# Mutations in a nanobody designed against a bacterial adenylyltransferase

The target is a probable nicotinate-nucleotide adenylyltransferase from an Actinomycetes bacterium.

Target sequence: MHVQVRGHRRRPHARLSVTSRGLLGGTFNPPHVGHLALARAALAGLGLDSVALVPVRTPPHKPLPDDPGPELRLELCRLAVRDEPGIGVLDLEIARPGPSYTVDTLRTLHECDPSDELTFIVGADVAAGLHDWREPREVLRLARLAVVGRGGIGDSQLRERLTDLHDGTRIIFFEMTAIDVSSTLVRERIAAGSGAVGLMPEAVAARVSELDLYRDGDA

Starting nanobody, numbered sequentially along the chain: QVQLQQSGGGLVQAGGSLRLSCAASGRNFSLRNFGWFRQAPGKEREFVGGITGAVGTITYADSVRGRFTISRDDAKATVYLQMNSLKPEDTAVYYCATRSPWYYDWDYGDNIIWGQGTQVTVSS

Predicted starting complex, target first:
């Protein structure tokens, strides 16, 4: 007997009227298999109902190398997730002028559905700078912070350094199998003409090739 | 929860025009994905077009491209379908639909909220 499993899932025993949502921020220049692996790990490991990629409009601090622009990065994100159950894309940072502050994103989502439980997903190095974020206490009031941990004492030390910002319940750690892919690696491989196959979701790779993106790295 | 109230529709001669409205209640209008669908007698419900996200990316089915226009008024929390150059084969019940901003595709049925439907009849 063959039983087809639908791509839609509802969590058994979820509380009525509460939906748990993850946010994975980034530049996605381009989105790659590492981004999807992280989103899947958070979706499953934290018991989330959904995870959304949240591309920034303008990256902070430094120009984005070979940036095709925020609209194309958004398109690539949508292609990356089109066959990914429970993973979507939020365009609110791209739609918004000015700097993309996480607290503003979380406020907008909270106003849109106050009953959603929000989790912001970050790496340990980004989380270590939480005191320097705009309104970090408000970030932790509006969302949990889920840190892709290194395990052991390092995670405990990071948790201790952040305790003055929250009551100990707003920062959680999870682990995933390391995937050694970065947008920089992908762009370097494309510019060199050497094997970016398997580093991007298939639809993303096809679109990048069609538009000749990242080809020469400013050569 | 979001509720959708449709208006417009009716009987029109071929080559004519109609404008359908879909007023949304509830919060998060500007972030939600909206779509228009139609169902002719004896046929499956089919996608007509949609407006996605806060950026407002618009897509159309090939059968209506160039004749139909989707627009959104955030202040009135209303999505419109302007239908021009109507043909008898456009005769159908038209539905607006919305889904959570957390999902891109219309493939996840459990999260779709449908309007009540509006009959459009195009006479030859």
């Amino acid at each position: 007997m063959h039983v087809q499993v639908r791509g839609h899932r509802r969590r058994p025993h979820a509380r009525l009227s509460v939906t748990s949502r993850g946010l994975l921020g980034g530049t996605f220049n381009p989105p790659h298999v590492g981004h999807l692996a992280l989103a899947r790990a958070a979706l499953a490991g934290l018991g989330l109902d959904s995870v959304a990629l949240v591309p920034v409009r303008t990256p902070p601090h430094k120009p984005l190398p070979d940036d095709p622009g925020p609209e194309l990065r958004l398109e690539l994100c949508r292609l990356a997730v089109r066959d990914e159950p429970g993973i979507g894309v939020l365009d609110l940072e791209i739609a918004r002028p000015g700097p993309s502050y996480t607290v503003d994103t979380l406020r907008t989502l909270h106003e849109c559905d106050p009953s959603d439980e929000l989790t912001f997903i970050v790496g340990a190095d980004v989380a270590a700078g939480l005191h320097d974020w705009r309104e970090p206490r408000e970030v932790l009031r509006l969302a949990r912070l889920a840190v892709v941990g290194r395990g052991g004492i390092g995670d405990s030390q990071l948790r201790e350094r952040l305790t003055d910002l929250h009551d100990g319940t707003r920062i959680i750690f999870f682990e995933m199998t390391a995937i050694d892919v970065s947008s920089t690696l992908v762009r370097e491989r494309i510019a060199a003409g050497s094997g970016a196959v398997g580093l991007m979701p298939e639809a993303v790779a096809a679109r990048v090739s069609e538009l000749d993106l990242y080809r020469d790295g400013d050569a | 929860q979001v509720q959708l109230q449709q208006s417009g529709g009716g009987l029109v001669q071929a080559g004519g025009s109609l404008r359908l409205s879909c007023a949304a209640s509830g919060r998060n209008f500007s972030l939600r994905n909206f779509g228009w669908f139609r169902q002719a007698p004896g046929k499956e419900r089919e996608f007509v077009g949609g407006i996605t996200g806060a950026v407002g990316t618009i897509t159309y089915a090939d059968s209506v491209r160039g004749r139909f226009t989707i627009s959104r008024d955030d202040a009135k929390a209303t999505v419109y379908l302007q239908m021009n150059s109507l043909k008898p084969e456009d005769t159908a019940v038209y539905y607006c639909a919305t889904r959570s901003p957390w999902y891109y595709d219309w493939d996840y049925g459990d999260n779709i909220i449908w309007g009540q439907g509006t009959q459009v009849t195009v006479s030859s």

All structures and effects on binding described here are computed predictions, not measurements.

## Round 1: positions 57 and 108

The starting binder, the first reference, receives serine in place of Thr57 in CDR2 and tryptophan in place of Tyr108 in CDR3. Thr57 hydrogen-bonds to target Arg78, while Tyr108 has no stable contact. The pair is predicted to impair binding and is dropped. The variant has no reliable placement on the target, and the two effects cannot be separated.

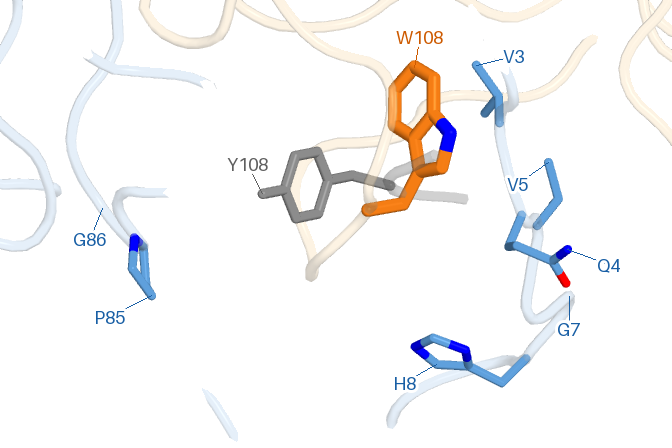
Tryptophan (orange) in place of binder Tyr108 (gray), with target residues in blue, including His8, Pro85 and Gly86. Only one of the repeated predictions is pictured each time, with dashes for its possible hydrogen bonds; the text counts only contacts that most of the models share.

## Round 2: position 28

The binder takes leucine in place of Asn28, a CDR1 residue resting against target Cys112. Predicted affinity is essentially unchanged, and the reference stands. Leucine touches target Glu111 as well as Cys112, apparently without net benefit.

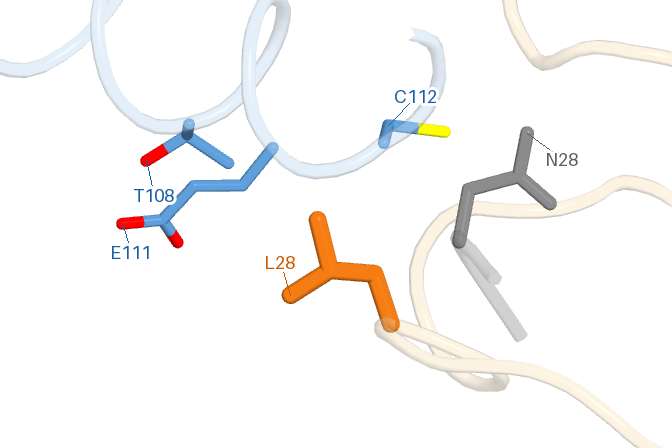
Leucine in place of binder Asn28, with target Thr108, Glu111 and Cys112.

## Round 3: positions 31 and 104

Phenylalanine in place of binder Leu31, which contacts target Cys112, accompanies aspartate in place of Tyr104, which grazes target Arg78. Predicted affinity falls sharply, and the pair is discarded. No dependable complex emerges to show which mutation is responsible.

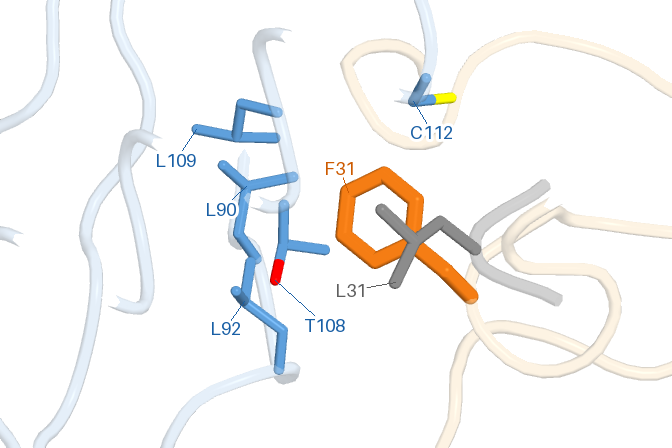
Phenylalanine in place of binder Leu31, with target Leu90, Leu92, Leu109 and Cys112.

## Round 4: position 104

Glycine in place of binder Tyr104 removes the ring that grazes target Arg78. The modelled interface improves, and this variant becomes the reference. Gly104 forms a hydrogen bond between its backbone and that of target Ile87. Small and flexible, glycine probably lets CDR3 approach this target strand more closely.

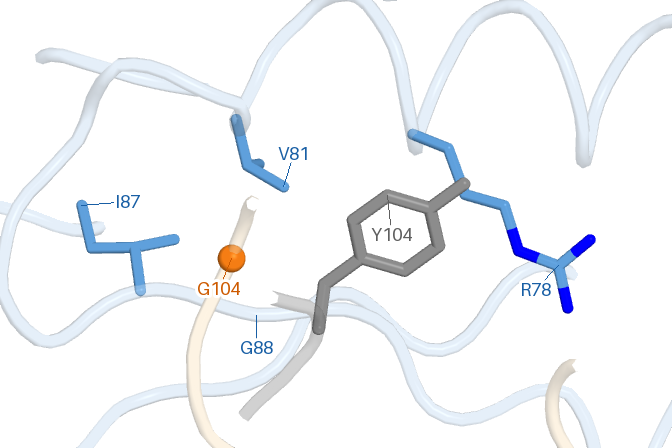
Glycine in place of binder Tyr104, with target Arg78, Val81, Ile87 and Gly88.

## Round 5: position 54

The binder receives isoleucine in place of Ala54, whose backbone hydrogen-bonds to target Asp91. The mutation is predicted to impair binding severely and is set aside. The binding geometry becomes uncertain; the branched side chain may be hard to accommodate among this reference's neighbouring residues.

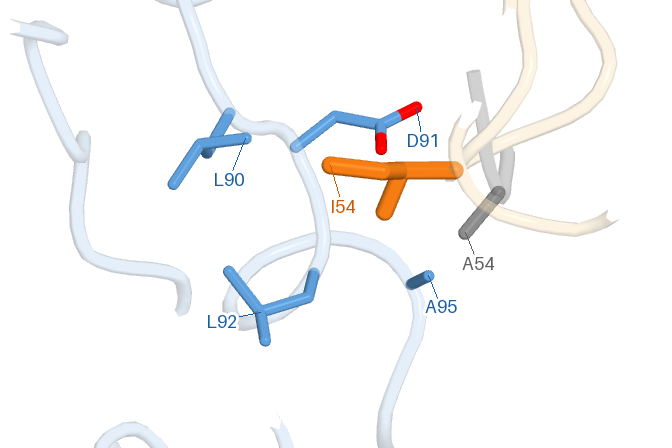
Isoleucine in place of binder Ala54, laid onto the earlier design's pose, with target Asp91, Leu92 and Ala95.

## Round 6: positions 103 and 104

CDR3 takes phenylalanine in place of Tyr103, which lies against target Ser50 and Gly86, and isoleucine in place of Gly104, the backbone partner of target Ile87. The modelled interface deteriorates greatly, so the reference is retained.

Phe103 keeps only the Ser50 contact, and binder Trp102 gains one with target Gly22. Ile104 reaches target Arg78 and Val81 but lacks the backbone bond. That loss may outweigh the added packing, although removal of the tyrosine hydroxyl could also matter.

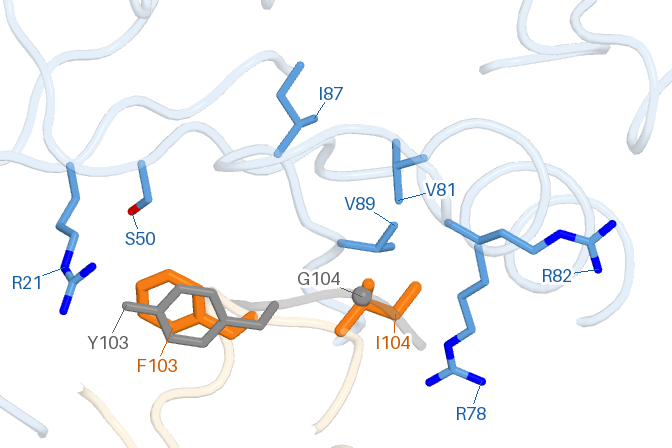
Phenylalanine and isoleucine in place of binder Tyr103 and Gly104, with target Ser50, Arg78, Val81 and Ile87.

## Round 7: positions 53 and 103

The binder carries serine in place of Gly53, which brushes target Arg78 and Asp91, and proline in place of Tyr103, which contacts target Ser50 and Gly86. Predicted affinity falls steeply, and neither mutation is kept. No convincing bound arrangement remains. Both mutations restrict the backbone, so either could distort its loop.

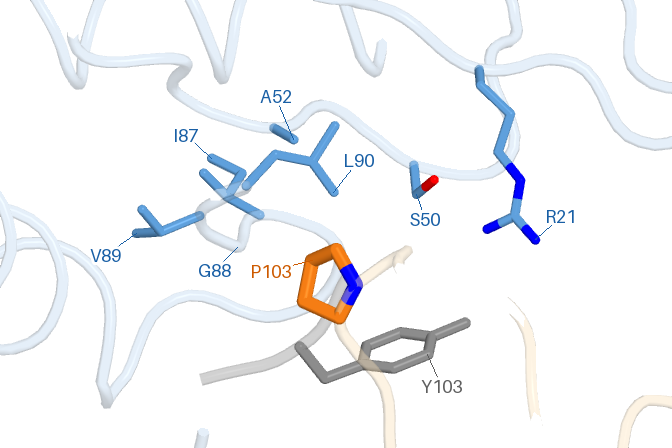
Proline in place of binder Tyr103, with target Arg21, Ser50 and Gly88.

## Round 8: position 101

Glutamine in place of binder Pro101 alters a residue that sits against target Leu90 and shares a backbone hydrogen bond with target Val89. This is predicted to impair binding greatly, and proline stays. The variant cannot be positioned with confidence. Proline's ring plausibly holds CDR3 in shape for pairing with the target strand.

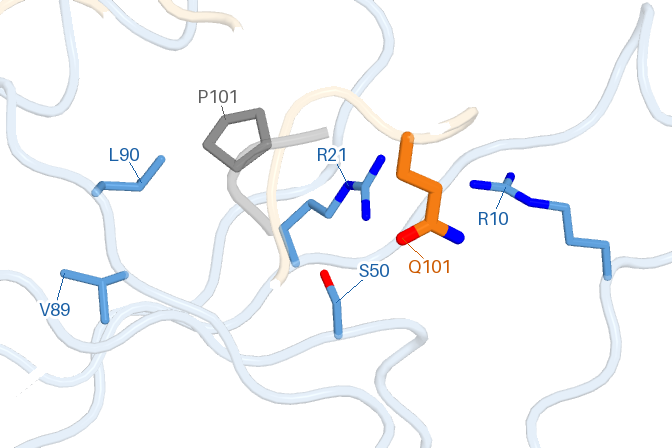
Glutamine in place of binder Pro101, laid onto the earlier design's pose, with target Arg21, Ser50, Val89 and Leu90.

## Round 9: position 56

CDR2 receives aspartate in place of Gly56, which lightly touches target Asp91. Predicted affinity falls far below that of the reference, which stands. With no trustworthy complex, the cause is unclear: repulsion from Asp91 and lost backbone freedom are both possible.

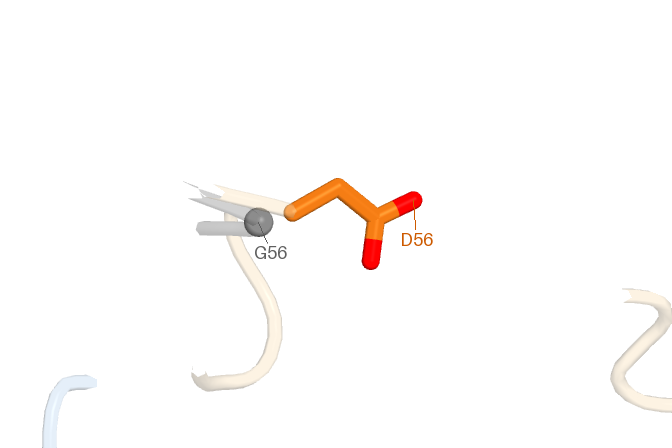
Aspartate in place of binder Gly56, with no target residue near enough to draw.

## Round 10: position 52

Arginine in place of binder Thr52 changes a residue lying against target Arg78. The modelled interface deteriorates severely, and the mutation is dropped. The binder finds no reliable orientation, perhaps because two positive side chains would meet.

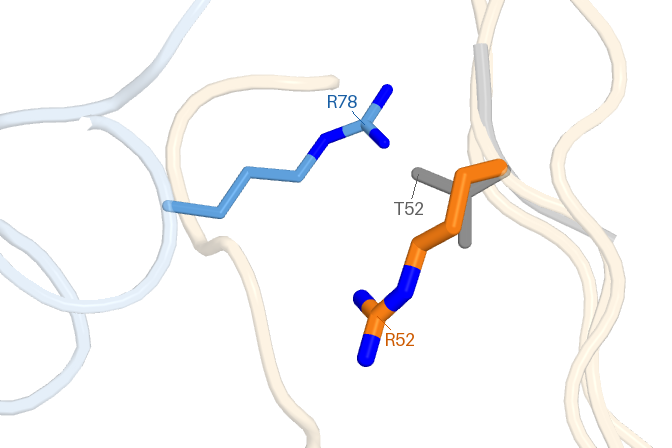
Arginine in place of binder Thr52, laid onto the earlier design's pose, with target Arg78.

## Round 11: position 53

The binder takes arginine in place of Gly53, which makes marginal contact with target Arg78 and Asp91. Predicted affinity falls sharply, so glycine remains. Although arginine could in principle pair with Asp91, no credible complex results. Crowding, loop strain or repulsion from Arg78 may be responsible.

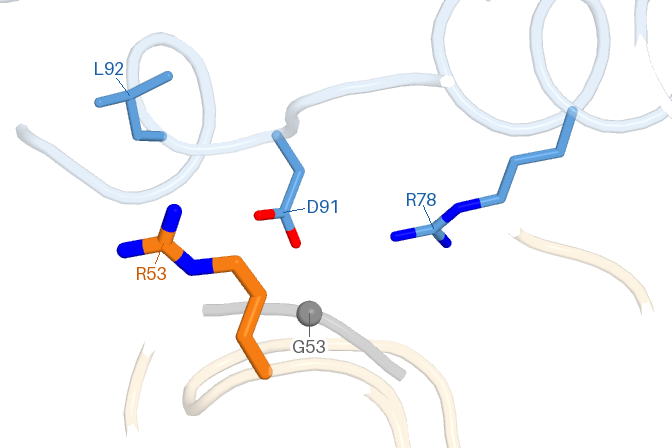
Arginine in place of binder Gly53, laid onto the earlier design's pose, with target Arg78, Asp91 and Leu92.

## Round 12: position 56

Phenylalanine in place of Gly56 adds a ring where the binder skims target Asp91. It is predicted to impair binding severely and is rejected. The binder's placement is again unresolved. Since acidic and neutral aromatic replacements both fail, the loop probably depends on glycine's size or backbone angles.

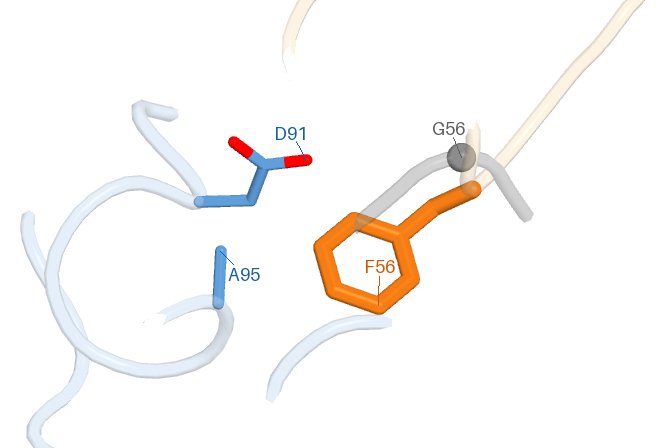
Phenylalanine in place of binder Gly56, with target Asp91 and Ala95.

## Round 13: positions 31 and 104

Isoleucine in place of binder Leu31, which touches target Cys112, comes with valine in place of Gly104, which bonds to the backbone of target Ile87. The modelled interface deteriorates greatly, and the reference is unchanged.

Ile31 contacts target Thr108 and Cys112, but Val104 has no stable partner. The binder shifts, gaining contacts through residues 101 to 103 while Thr52 and Tyr103 lose their packing against target Arg78 and Ser50, respectively. Losing Gly104 is a plausible cause, though it is not isolated here.

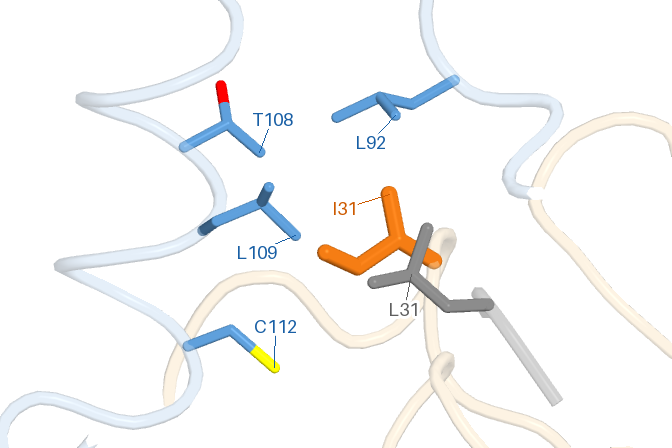
Isoleucine in place of binder Leu31, with target Leu92, Thr108, Leu109 and Cys112.

## Round 14: positions 31 and 52

The binder receives phenylalanine in place of Leu31 and tyrosine in place of Thr52, residues that contact target Cys112 and Arg78, respectively. Predicted affinity rises, and both mutations join Gly104 in the reference.

Phe31 reaches target Leu92 and Leu109 as well as Cys112. Tyr52 lies against Arg78, whose hydrogen bond to binder Thr57 disappears. Phenylalanine may cover the hydrophobic patch more fully, and tyrosine may offer arginine a cation–π interaction, but neither can be credited alone.

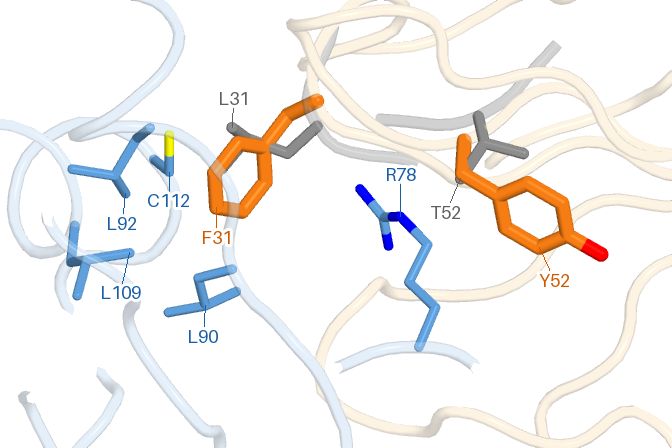
Phenylalanine and tyrosine in place of binder Leu31 and Thr52, with target Arg78, Leu92, Leu109 and Cys112.

## Round 15: position 101

The new reference takes glutamine in place of Pro101, which still bonds to target Val89 and touches Leu90. Predicted affinity falls steeply, and proline is retained.

Gln101 trades both contacts for target Ser50, and the binder moves. Despite new hydrogen bonds elsewhere, binder Asn28 loses its bond to target Cys112, and binder Tyr52 and Trp102 part from target Arg78 and Leu23, respectively. Proline thus appears to help position the whole interface.

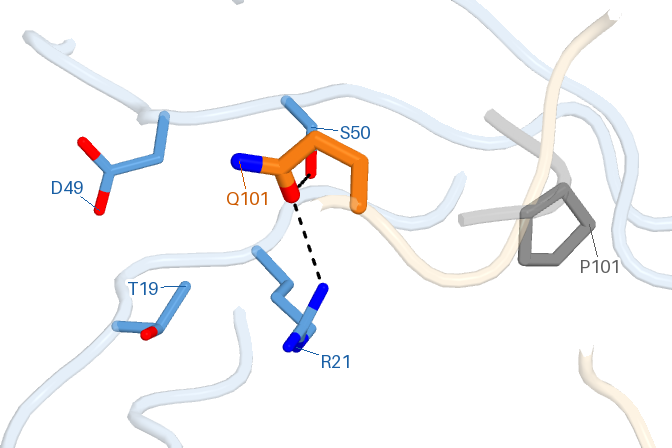
Glutamine in place of binder Pro101, with the old binder laid onto the new pose beside target Arg21, Asp49 and Ser50.

## Round 16: position 54

Isoleucine in place of binder Ala54, whose backbone bonds to target Asp91, now enters alongside Phe31 and Tyr52. The mutation is predicted to improve binding and is carried forward.

Ile54 keeps the bond and adds hydrophobic contacts with target Leu92 and Ala95, while binder Phe31 gives up Leu92. Only Phe31 and Tyr52 distinguish this variant from that of round 5, suggesting that one or both seat the binder so that isoleucine fits.

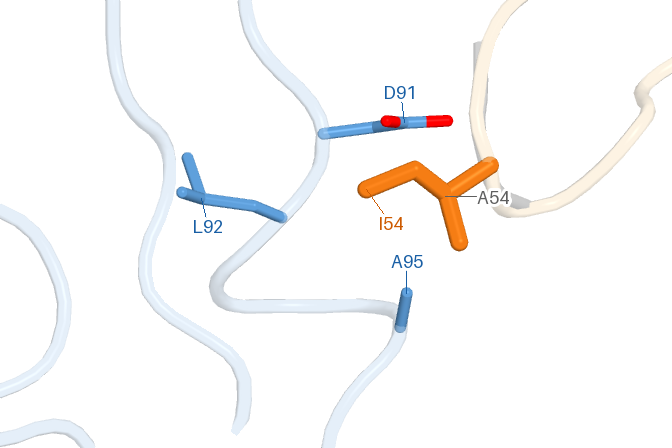
Isoleucine in place of binder Ala54, with target Asp91, Leu92 and Ala95.

## Round 17: position 101

Glycine in place of binder Pro101 removes the ring from the residue engaging target Val89 and Leu90. The modelled interface deteriorates severely, and the reference stands. Gly101 makes no lasting contact. Binder Tyr103 gains target Ala52, but neighbouring Trp102 loses target Leu23 and Ala52 and its backbone bond to Gly88. A more flexible loop probably fails to hold the tryptophan in position.

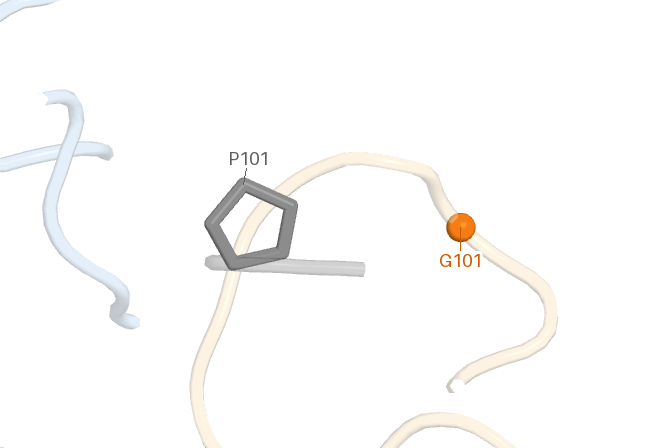
Glycine in place of binder Pro101, with the old binder laid onto the new pose and no target residue near enough to draw.

## The final design and what the predictions favor

The best design is that of round 16, carrying Phe31, Tyr52, Ile54 and Gly104. Its interface is modelled with confidence, and its predicted binding is far better than that of the starting nanobody.

Final sequence: QVQLQQSGGGLVQAGGSLRLSCAASGRNFSFRNFGWFRQAPGKEREFVGGIYGIVGTITYADSVRGRFTISRDDAKATVYLQMNSLKPEDTAVYYCATRSPWYGDWDYGDNIIWGQGTQVTVSS

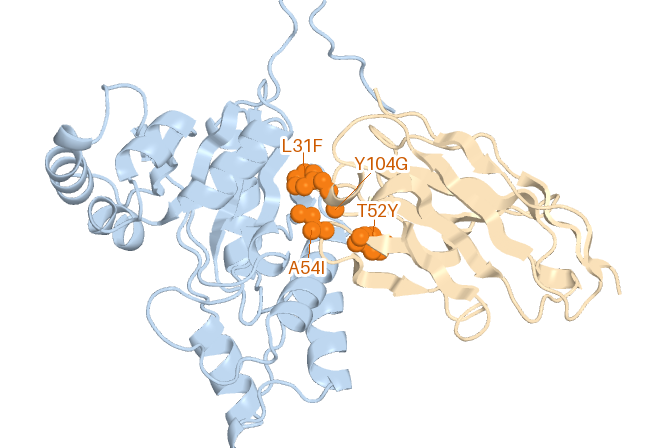
The final complex, with the target pale blue, the binder pale orange and side chains differing from the start as orange spheres.

The predictions favor a CDR3 that pairs its backbone with target residues 87 to 89, using rigid proline at 101 and glycine at 104. Between them, binder Trp102, never mutated here, spreads its ring across target Arg21, Leu23, Ala52, Leu90 and Leu109, while binder Tyr103 hydrogen-bonds to target Arg21.

Around this core, they favor an aromatic pair: Phe31, finally resting against target Leu90 and Leu109, and Tyr52 against target Arg78. With that pair present, hydrophobic Ile54 joins binder Val55 against target Ala95, and both bond through their backbones to target Asp91. Polar binder residues Arg27 and Asn28 hydrogen-bond to the backbone of target Cys112.

The predictions argue against replacing binder Pro101, Gly53 or Gly56, against positive charge facing target Arg78 and, less certainly, against branched side chains at binder position 104. Added contacts appear most useful when they preserve the backbone pairing.